User: What surface does this helical minibinder cover on its target, a bacterial winged helix-turn-helix transcriptional regulator?

Target: MDGSETDEDPRRTLAAVERSMIQLRRNMARRTLGRQVARESGQAVDLSLAGVVDAIDEGPEREGQEITVGLVADRMGVDPSRASRLVAAAIEAGYARRVASQVDGRRIQLELTPAGHDMVTASHRHRQDLYERLMRGWSEQDRGTFALLLNRFTDAMAEFRREQR

Starting binder: GDDELAAEAKELRRNFKRQERALQKEYRRLKRQIAKAGGAELKELKAQAAQVLVDYMVALHFYRIGRWFLQ

Advisor: The binder's first helix runs past the target's Arg25, Ala29 and Leu47. Its second covers a largely nonpolar surface that includes the target's Met28, Ala50, Leu130 and Met157. Every structure and binding effect described here is computed, not measured.

User: Taking that binder as the baseline, what does Y27N do?

Advisor: This mutant is predicted to bind better. In the first helix, Tyr27 rests against the target's Asp46 and Leu47. Asn27 keeps the Leu47 contact and hydrogen-bonds to the target's Val45 backbone, which may suit a short amide better than a bulky ring. The binder also shifts, bringing Lys31 and Ala49 against the target's Ala44. Y27N joins the baseline.

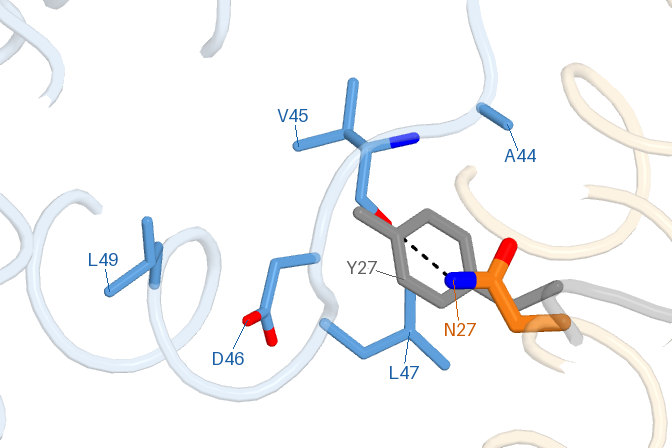
Y27N beside target residues Val45, Asp46 and Leu47, with the old side chain gray, the new one orange and the target's residues blue. Dashes in these pictures mark polar contacts in a single prediction; the discussion ignores those that don't recur across predictions.

User: What about A50V/D55S/W68F/F69L?

Advisor: The predicted effect is strongly negative, and no reliable complex emerges. Near the baseline's C-terminus, Trp68 lies against the target's Thr154 and Met157, and Phe69 against its Met21 and Arg25. Shrinking both may leave these surfaces poorly covered, though the other mutations could contribute.

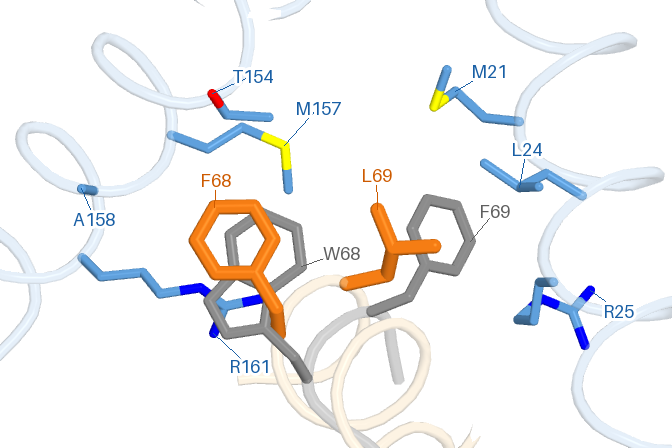
W68F and F69L near the target's Met21, Arg25 and Met157.

User: How does Q19E/K31E/M57F/I65R fare?

Advisor: It is predicted to bind worse, although Glu19 and Arg65 gain salt bridges to the target's Arg31 and Glu58. Replacing Met57 with Phe loses contact with the target's Asp54 neighbor across the site, Arg127, and the binder's Phe62 leaves the target's Leu130. Placing charged Arg65 against the target's nonpolar Met28 may also be costly.

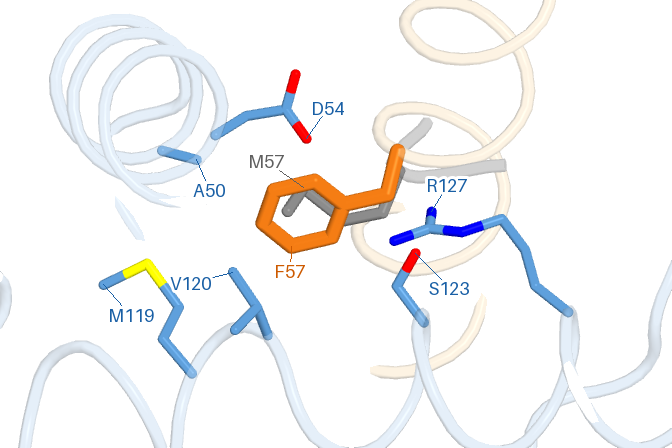
M57F among the target's Ala50, Asp54, Met119 and Ser123.

User: And K46R/A50E/V54I/W68F?

Advisor: Binding is predicted to be far worse. Glu50 gains a hydrogen bond to the target's His126, but Phe68 lacks tryptophan's contact with the target's Thr154, and the binder's Met57 loses the target's Ser123 and Arg127. No single mutation can be blamed.

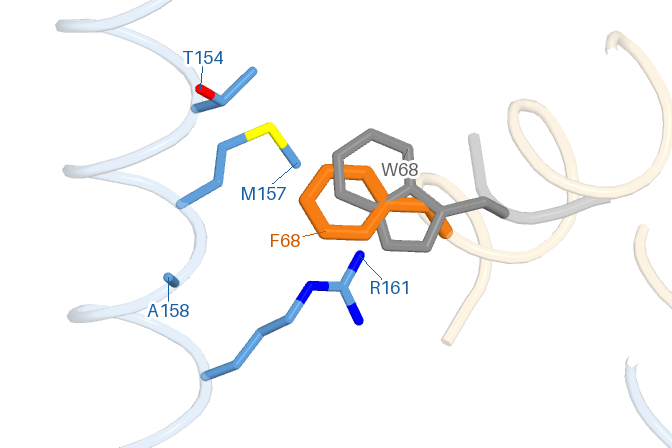
W68F beside the target's Thr154, Met157 and Arg161.

User: What happens with N15D alone?

Advisor: The predicted effect is neutral, so the baseline stands. Asn15 hydrogen-bonds to the target's Ala29 backbone, whereas Asp15 only grazes that residue. The bond seems dispensable.

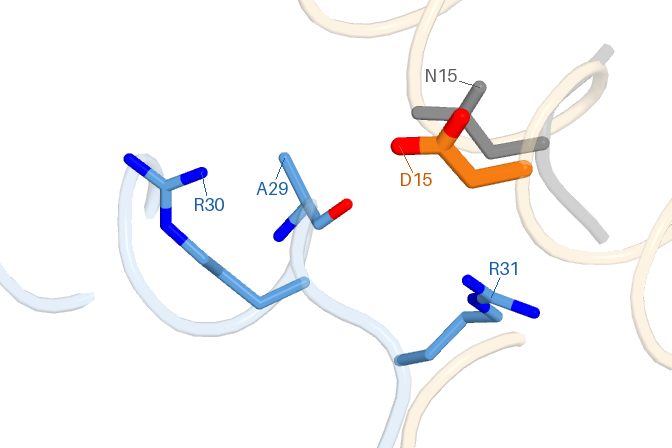
N15D near the target's Ala29, Arg30 and Arg31.

User: What is predicted for E4L/E11Q/L23K/R64W?

Advisor: Much worse binding, with no dependable placement of the binder. Glu4, Glu11 and Leu23 hardly reach the target, while Arg64 in the second helix forms salt bridges with the target's Asp54 and Glu58. Tryptophan cannot pair with those acids, making R64W the likeliest cause.

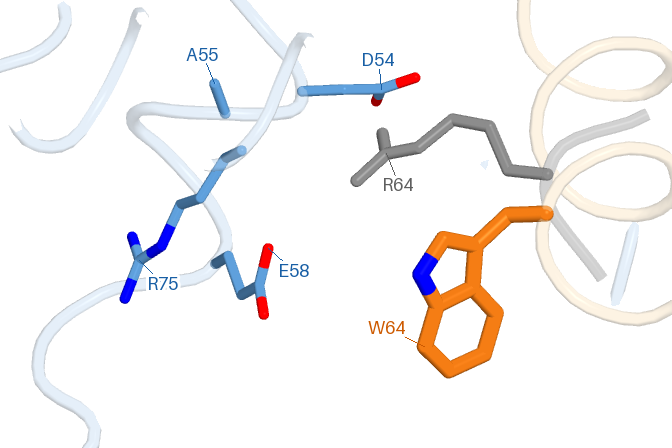
R64W by the target's Asp54, Glu58 and Arg75.

User: How about F62W/R64E/G66F/F69R?

Advisor: Here the predicted effect is strongly negative, and the binding geometry is uncertain. Glu64 would face the acids that Arg64 pairs with, and Arg69 would put a charge by the target's Met21 and Arg25. Larger residues at binder positions 62 and 66 might also crowd the interface.

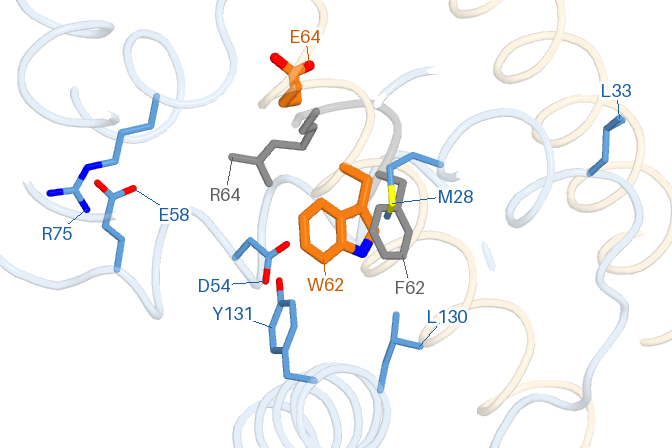
R64E and F62W with the target's Leu33, Asp54, Glu58 and Leu130.

User: What does Y56I do?

Advisor: It is predicted to bind far worse, yielding no trustworthy complex. The binder's Tyr56 lies against the target's Leu47 and Ala50. Isoleucine is hydrophobic too, but shorter and branched near the backbone, so the ring's reach and shape probably matter.

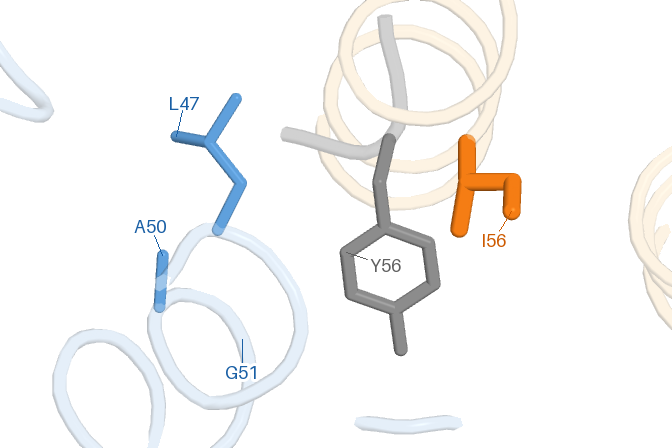
Y56I next to the target's Leu47, Ala50 and Gly51.

User: And N27Y/E44A/A50V/W68F?

Advisor: The predicted effect is negative. Restoring Tyr27 removes the hydrogen bond to the target's Val45, and the binder shifts, drawing Lys31 and Ala49 off the target's Ala44. Phe68 also loses the target's Thr154 and Arg161. This fits a preference for Asn27 without isolating it.

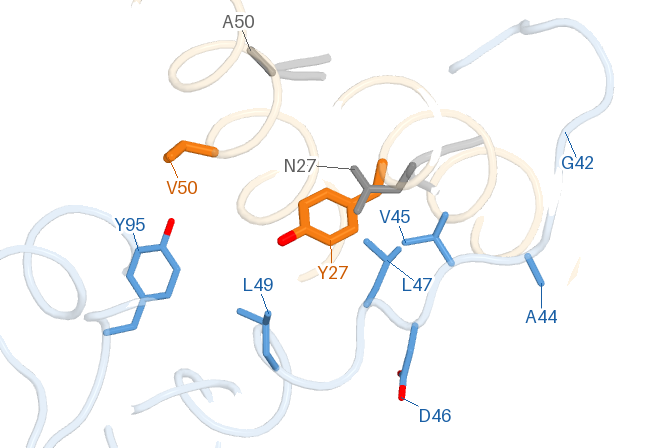
N27Y and A50V with the target's Val45, Leu47 and Tyr95.

User: What about A50R by itself?

Advisor: This mutant is predicted to bind worse. The binder's Ala50 just brushes the target's Glu40, whereas Arg50 rests on the target's Met119. The binder moves, and its Asn27, Val54 and Met57 lose contacts, suggesting that the long, charged side chain fits poorly.

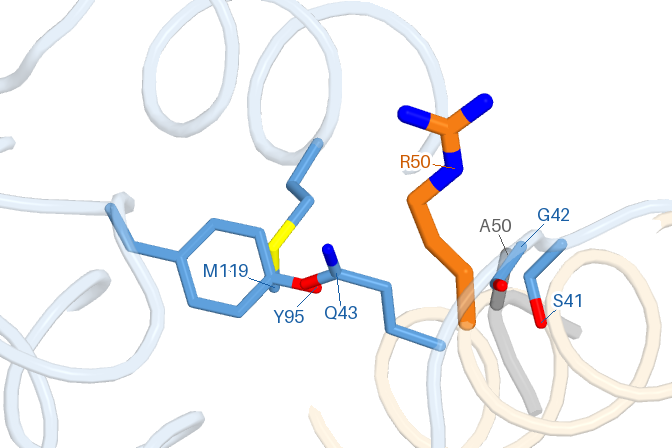
A50R near the target's Tyr95 and Met119, with the old binder overlaid on the new arrangement.

User: How does E4H/L12R/K43M/R67V compare?

Advisor: Its predicted effect is negative. Leu12 sits on the target's Ala29, and Arg67 hydrogen-bonds to the backbone of the target's Asp74 and Arg75. Neither replacement holds a steady contact, which plausibly explains the decline. His4 and Met43 offer little in return.

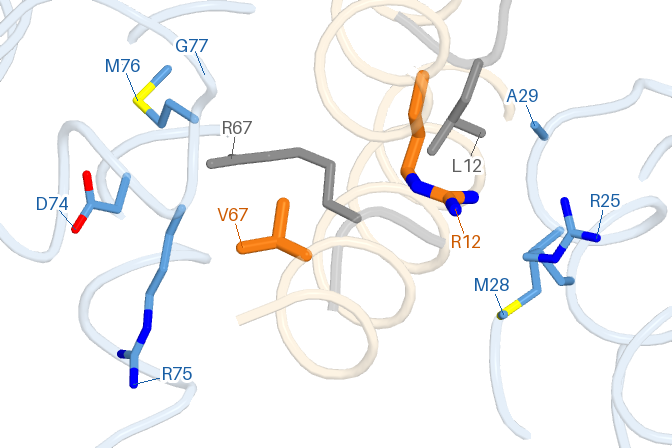
R67V and L12R with the target's Ala29, Asp74 and Arg75.

User: What comes of K17R/A50V/L53H/M57I?

Advisor: Binding is predicted to be better. Arg17 hydrogen-bonds to the target's Gly77 backbone, which Lys17 does not. Val50 meets the target's Ala38 and Gly42, and His53 sits more fully against its Val45 and Leu47 than leucine does. Ile57 gives up methionine's contacts with the target's Ala50 and Asp54 and settles against Ser123, His126 and Arg127. A closer fit along the second helix may be responsible, but the credit is shared. All four enter the baseline.

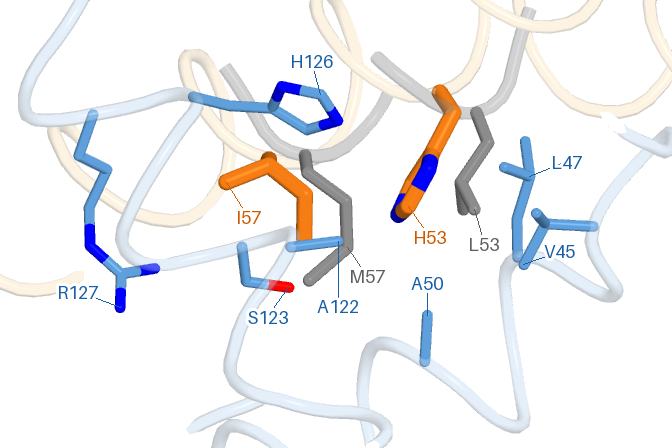
M57I and L53H with the target's Val45, Leu47, Ser123 and His126.

User: What about Q19M/L23F/K46E/G66K?

Advisor: The predicted effect is strongly negative, and the complex cannot be modelled with confidence. Gln19 touches the target's Arg31, while the other three original residues make only glancing contact. Lys66 might crowd the target's Met28, but the contacts give no clear explanation.

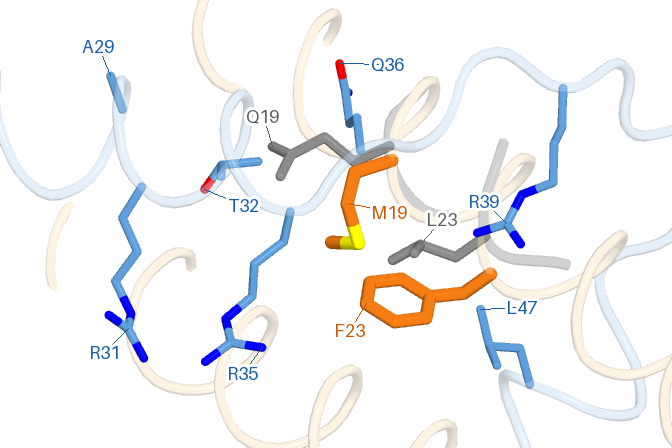
Q19M and L23F near the target's Arg31 and Leu47.

User: And Q51E/V52I/D55Y/F69L?

Advisor: It is predicted to bind much worse. Gln51 hydrogen-bonds to the backbone of the target's Gln36 to Ala38 loop. Glu51 loses those bonds, perhaps because a carboxylate cannot donate hydrogen bonds. Tyr55 trades a salt bridge with the target's Arg35 for new contacts around Arg31, and Leu69 loses the target's Met28 and Arg161. Ile52 meets the target's Leu47, but His53 leaves it.

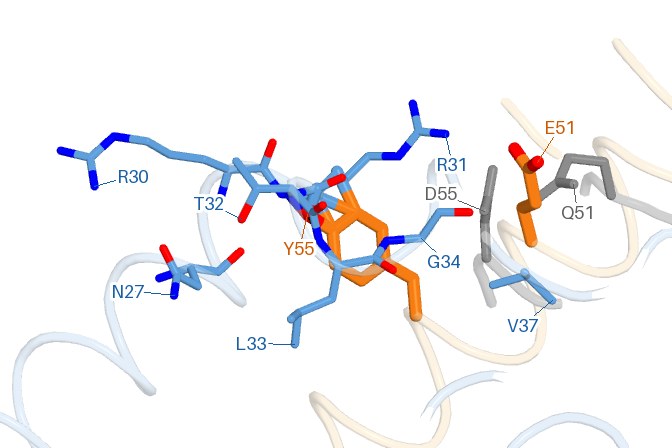
Q51E and D55Y by the target's Arg31, Leu33, Gly34 and Val37.

User: How does R13Y/Q19E/K46M/H61Y do?

Advisor: Far worse binding is predicted, with no credible docked structure. In the baseline, Arg13 hydrogen-bonds to the target's Gly77 backbone, and His61 to the target's Tyr131 while resting on Arg127. Tyrosines may be unable to reproduce either arrangement, though neither mutation is tested alone.

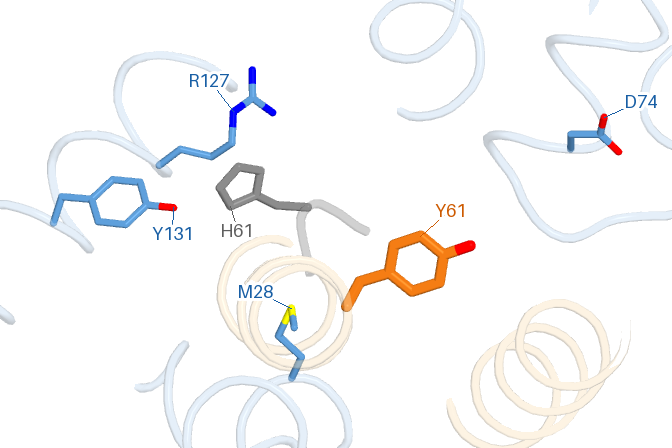
H61Y near the target's Arg127 and Tyr131, with the mutant overlaid on the earlier complex.

User: What is the effect of R18E/Q24M/K31L/V54Y?

Advisor: The predicted effect is positive. Met24 gives up glutamine's hydrogen bond to the target's Ser48 but lies against both Leu47 and Ser48. Leu31 covers the target's Ala44 to Asp46, where lysine reaches only Ala44, so nonpolar side chains may suit this stretch. Tyr54 keeps valine's contact with the target's His126, to which the binder's His53 now hydrogen-bonds. Glu18 has no lasting contact. The four join the baseline together.

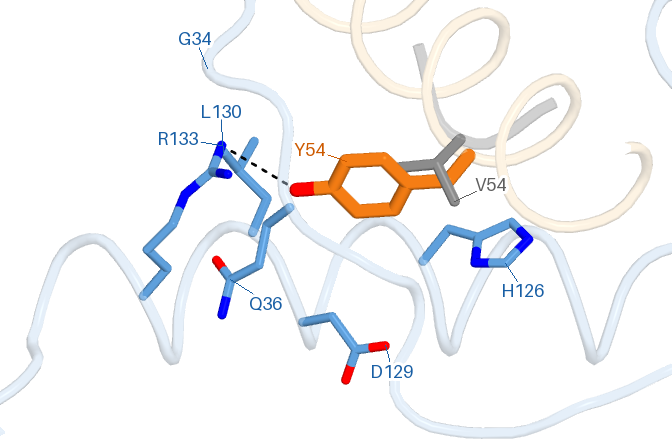
V54Y beside the target's Gln36, His126 and Leu130.

User: What does K25R change?

Advisor: Predicted binding is about the same. Neither residue at binder position 25 consistently touches the target, and the charge is preserved. The baseline keeps Lys25.

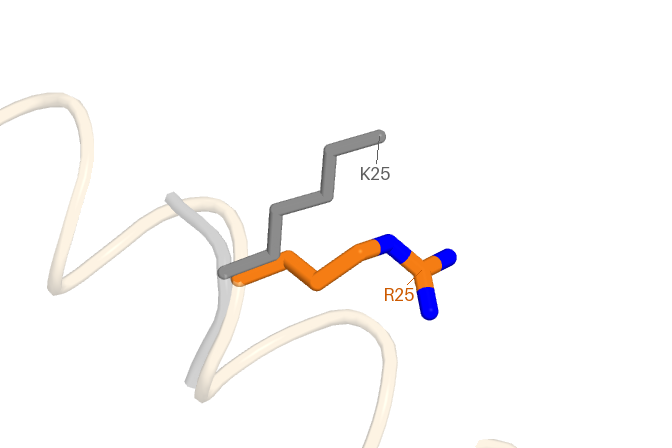
K25R, with no target residue close enough to show.

User: And F62H?

Advisor: It is predicted to bind worse. Phe62 lies between the target's Met28 and Leu130. His62 keeps Met28 but exchanges Leu130 for Leu33, and its smaller, more polar ring probably suits this greasy patch less well.

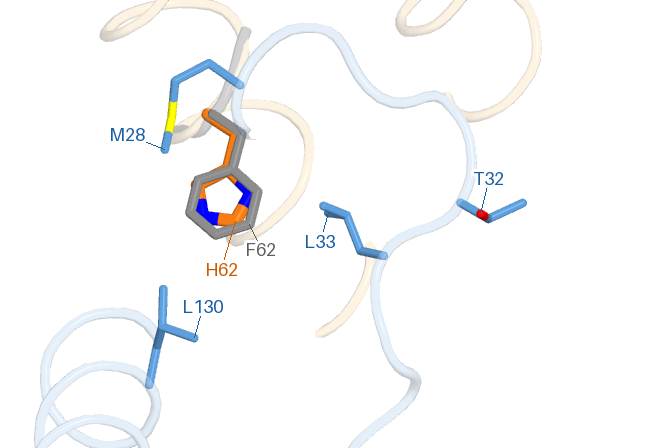
F62H among the target's Met28, Leu33 and Leu130.

User: Which design comes out ahead, and what does this target want?

Advisor: The best carries K17R/R18E/Q24M/Y27N/K31L/A50V/L53H/V54Y/M57I. It is predicted to bind far better than the starting binder, with a confidently modelled interface.

Final binder: GDDELAAEAKELRRNFREQERALMKENRRLLRQIAKAGGAELKELKAQAVQVHYDYIVALHFYRIGRWFLQ

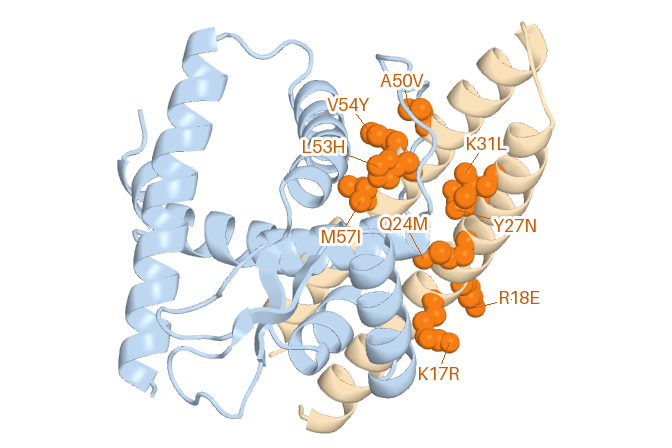
The final complex, with the target pale blue, the binder pale orange and side chains that differ from the start as orange spheres.

Advisor: Single mutations give the clearest guidance. The predictions favor a short amide at binder position 27 for the target's backbone around Val45, tyrosine at 56 against its Leu47, and phenylalanine at 62 between its Met28 and Leu130. They favor a small residue over arginine at 50.

Grouped mutations give less certain support for nonpolar Met24 and Leu31 along the target's Ala44 to Ser48, and for His53, Tyr54 and Ile57 around its His126. They also favor keeping Arg64 opposite the target's Asp54 and Glu58, the hydrogen bonds of Arg13, Gln51, His61 and Arg67, and large aromatics at 68 and 69 by the target's Met157 and Met21.

The predictions argue against shrinking those aromatics, removing the positive charge at 64, or putting polar groups on the nonpolar patches. A new salt bridge or hydrogen bond does not ensure better predicted binding when packing is lost elsewhere.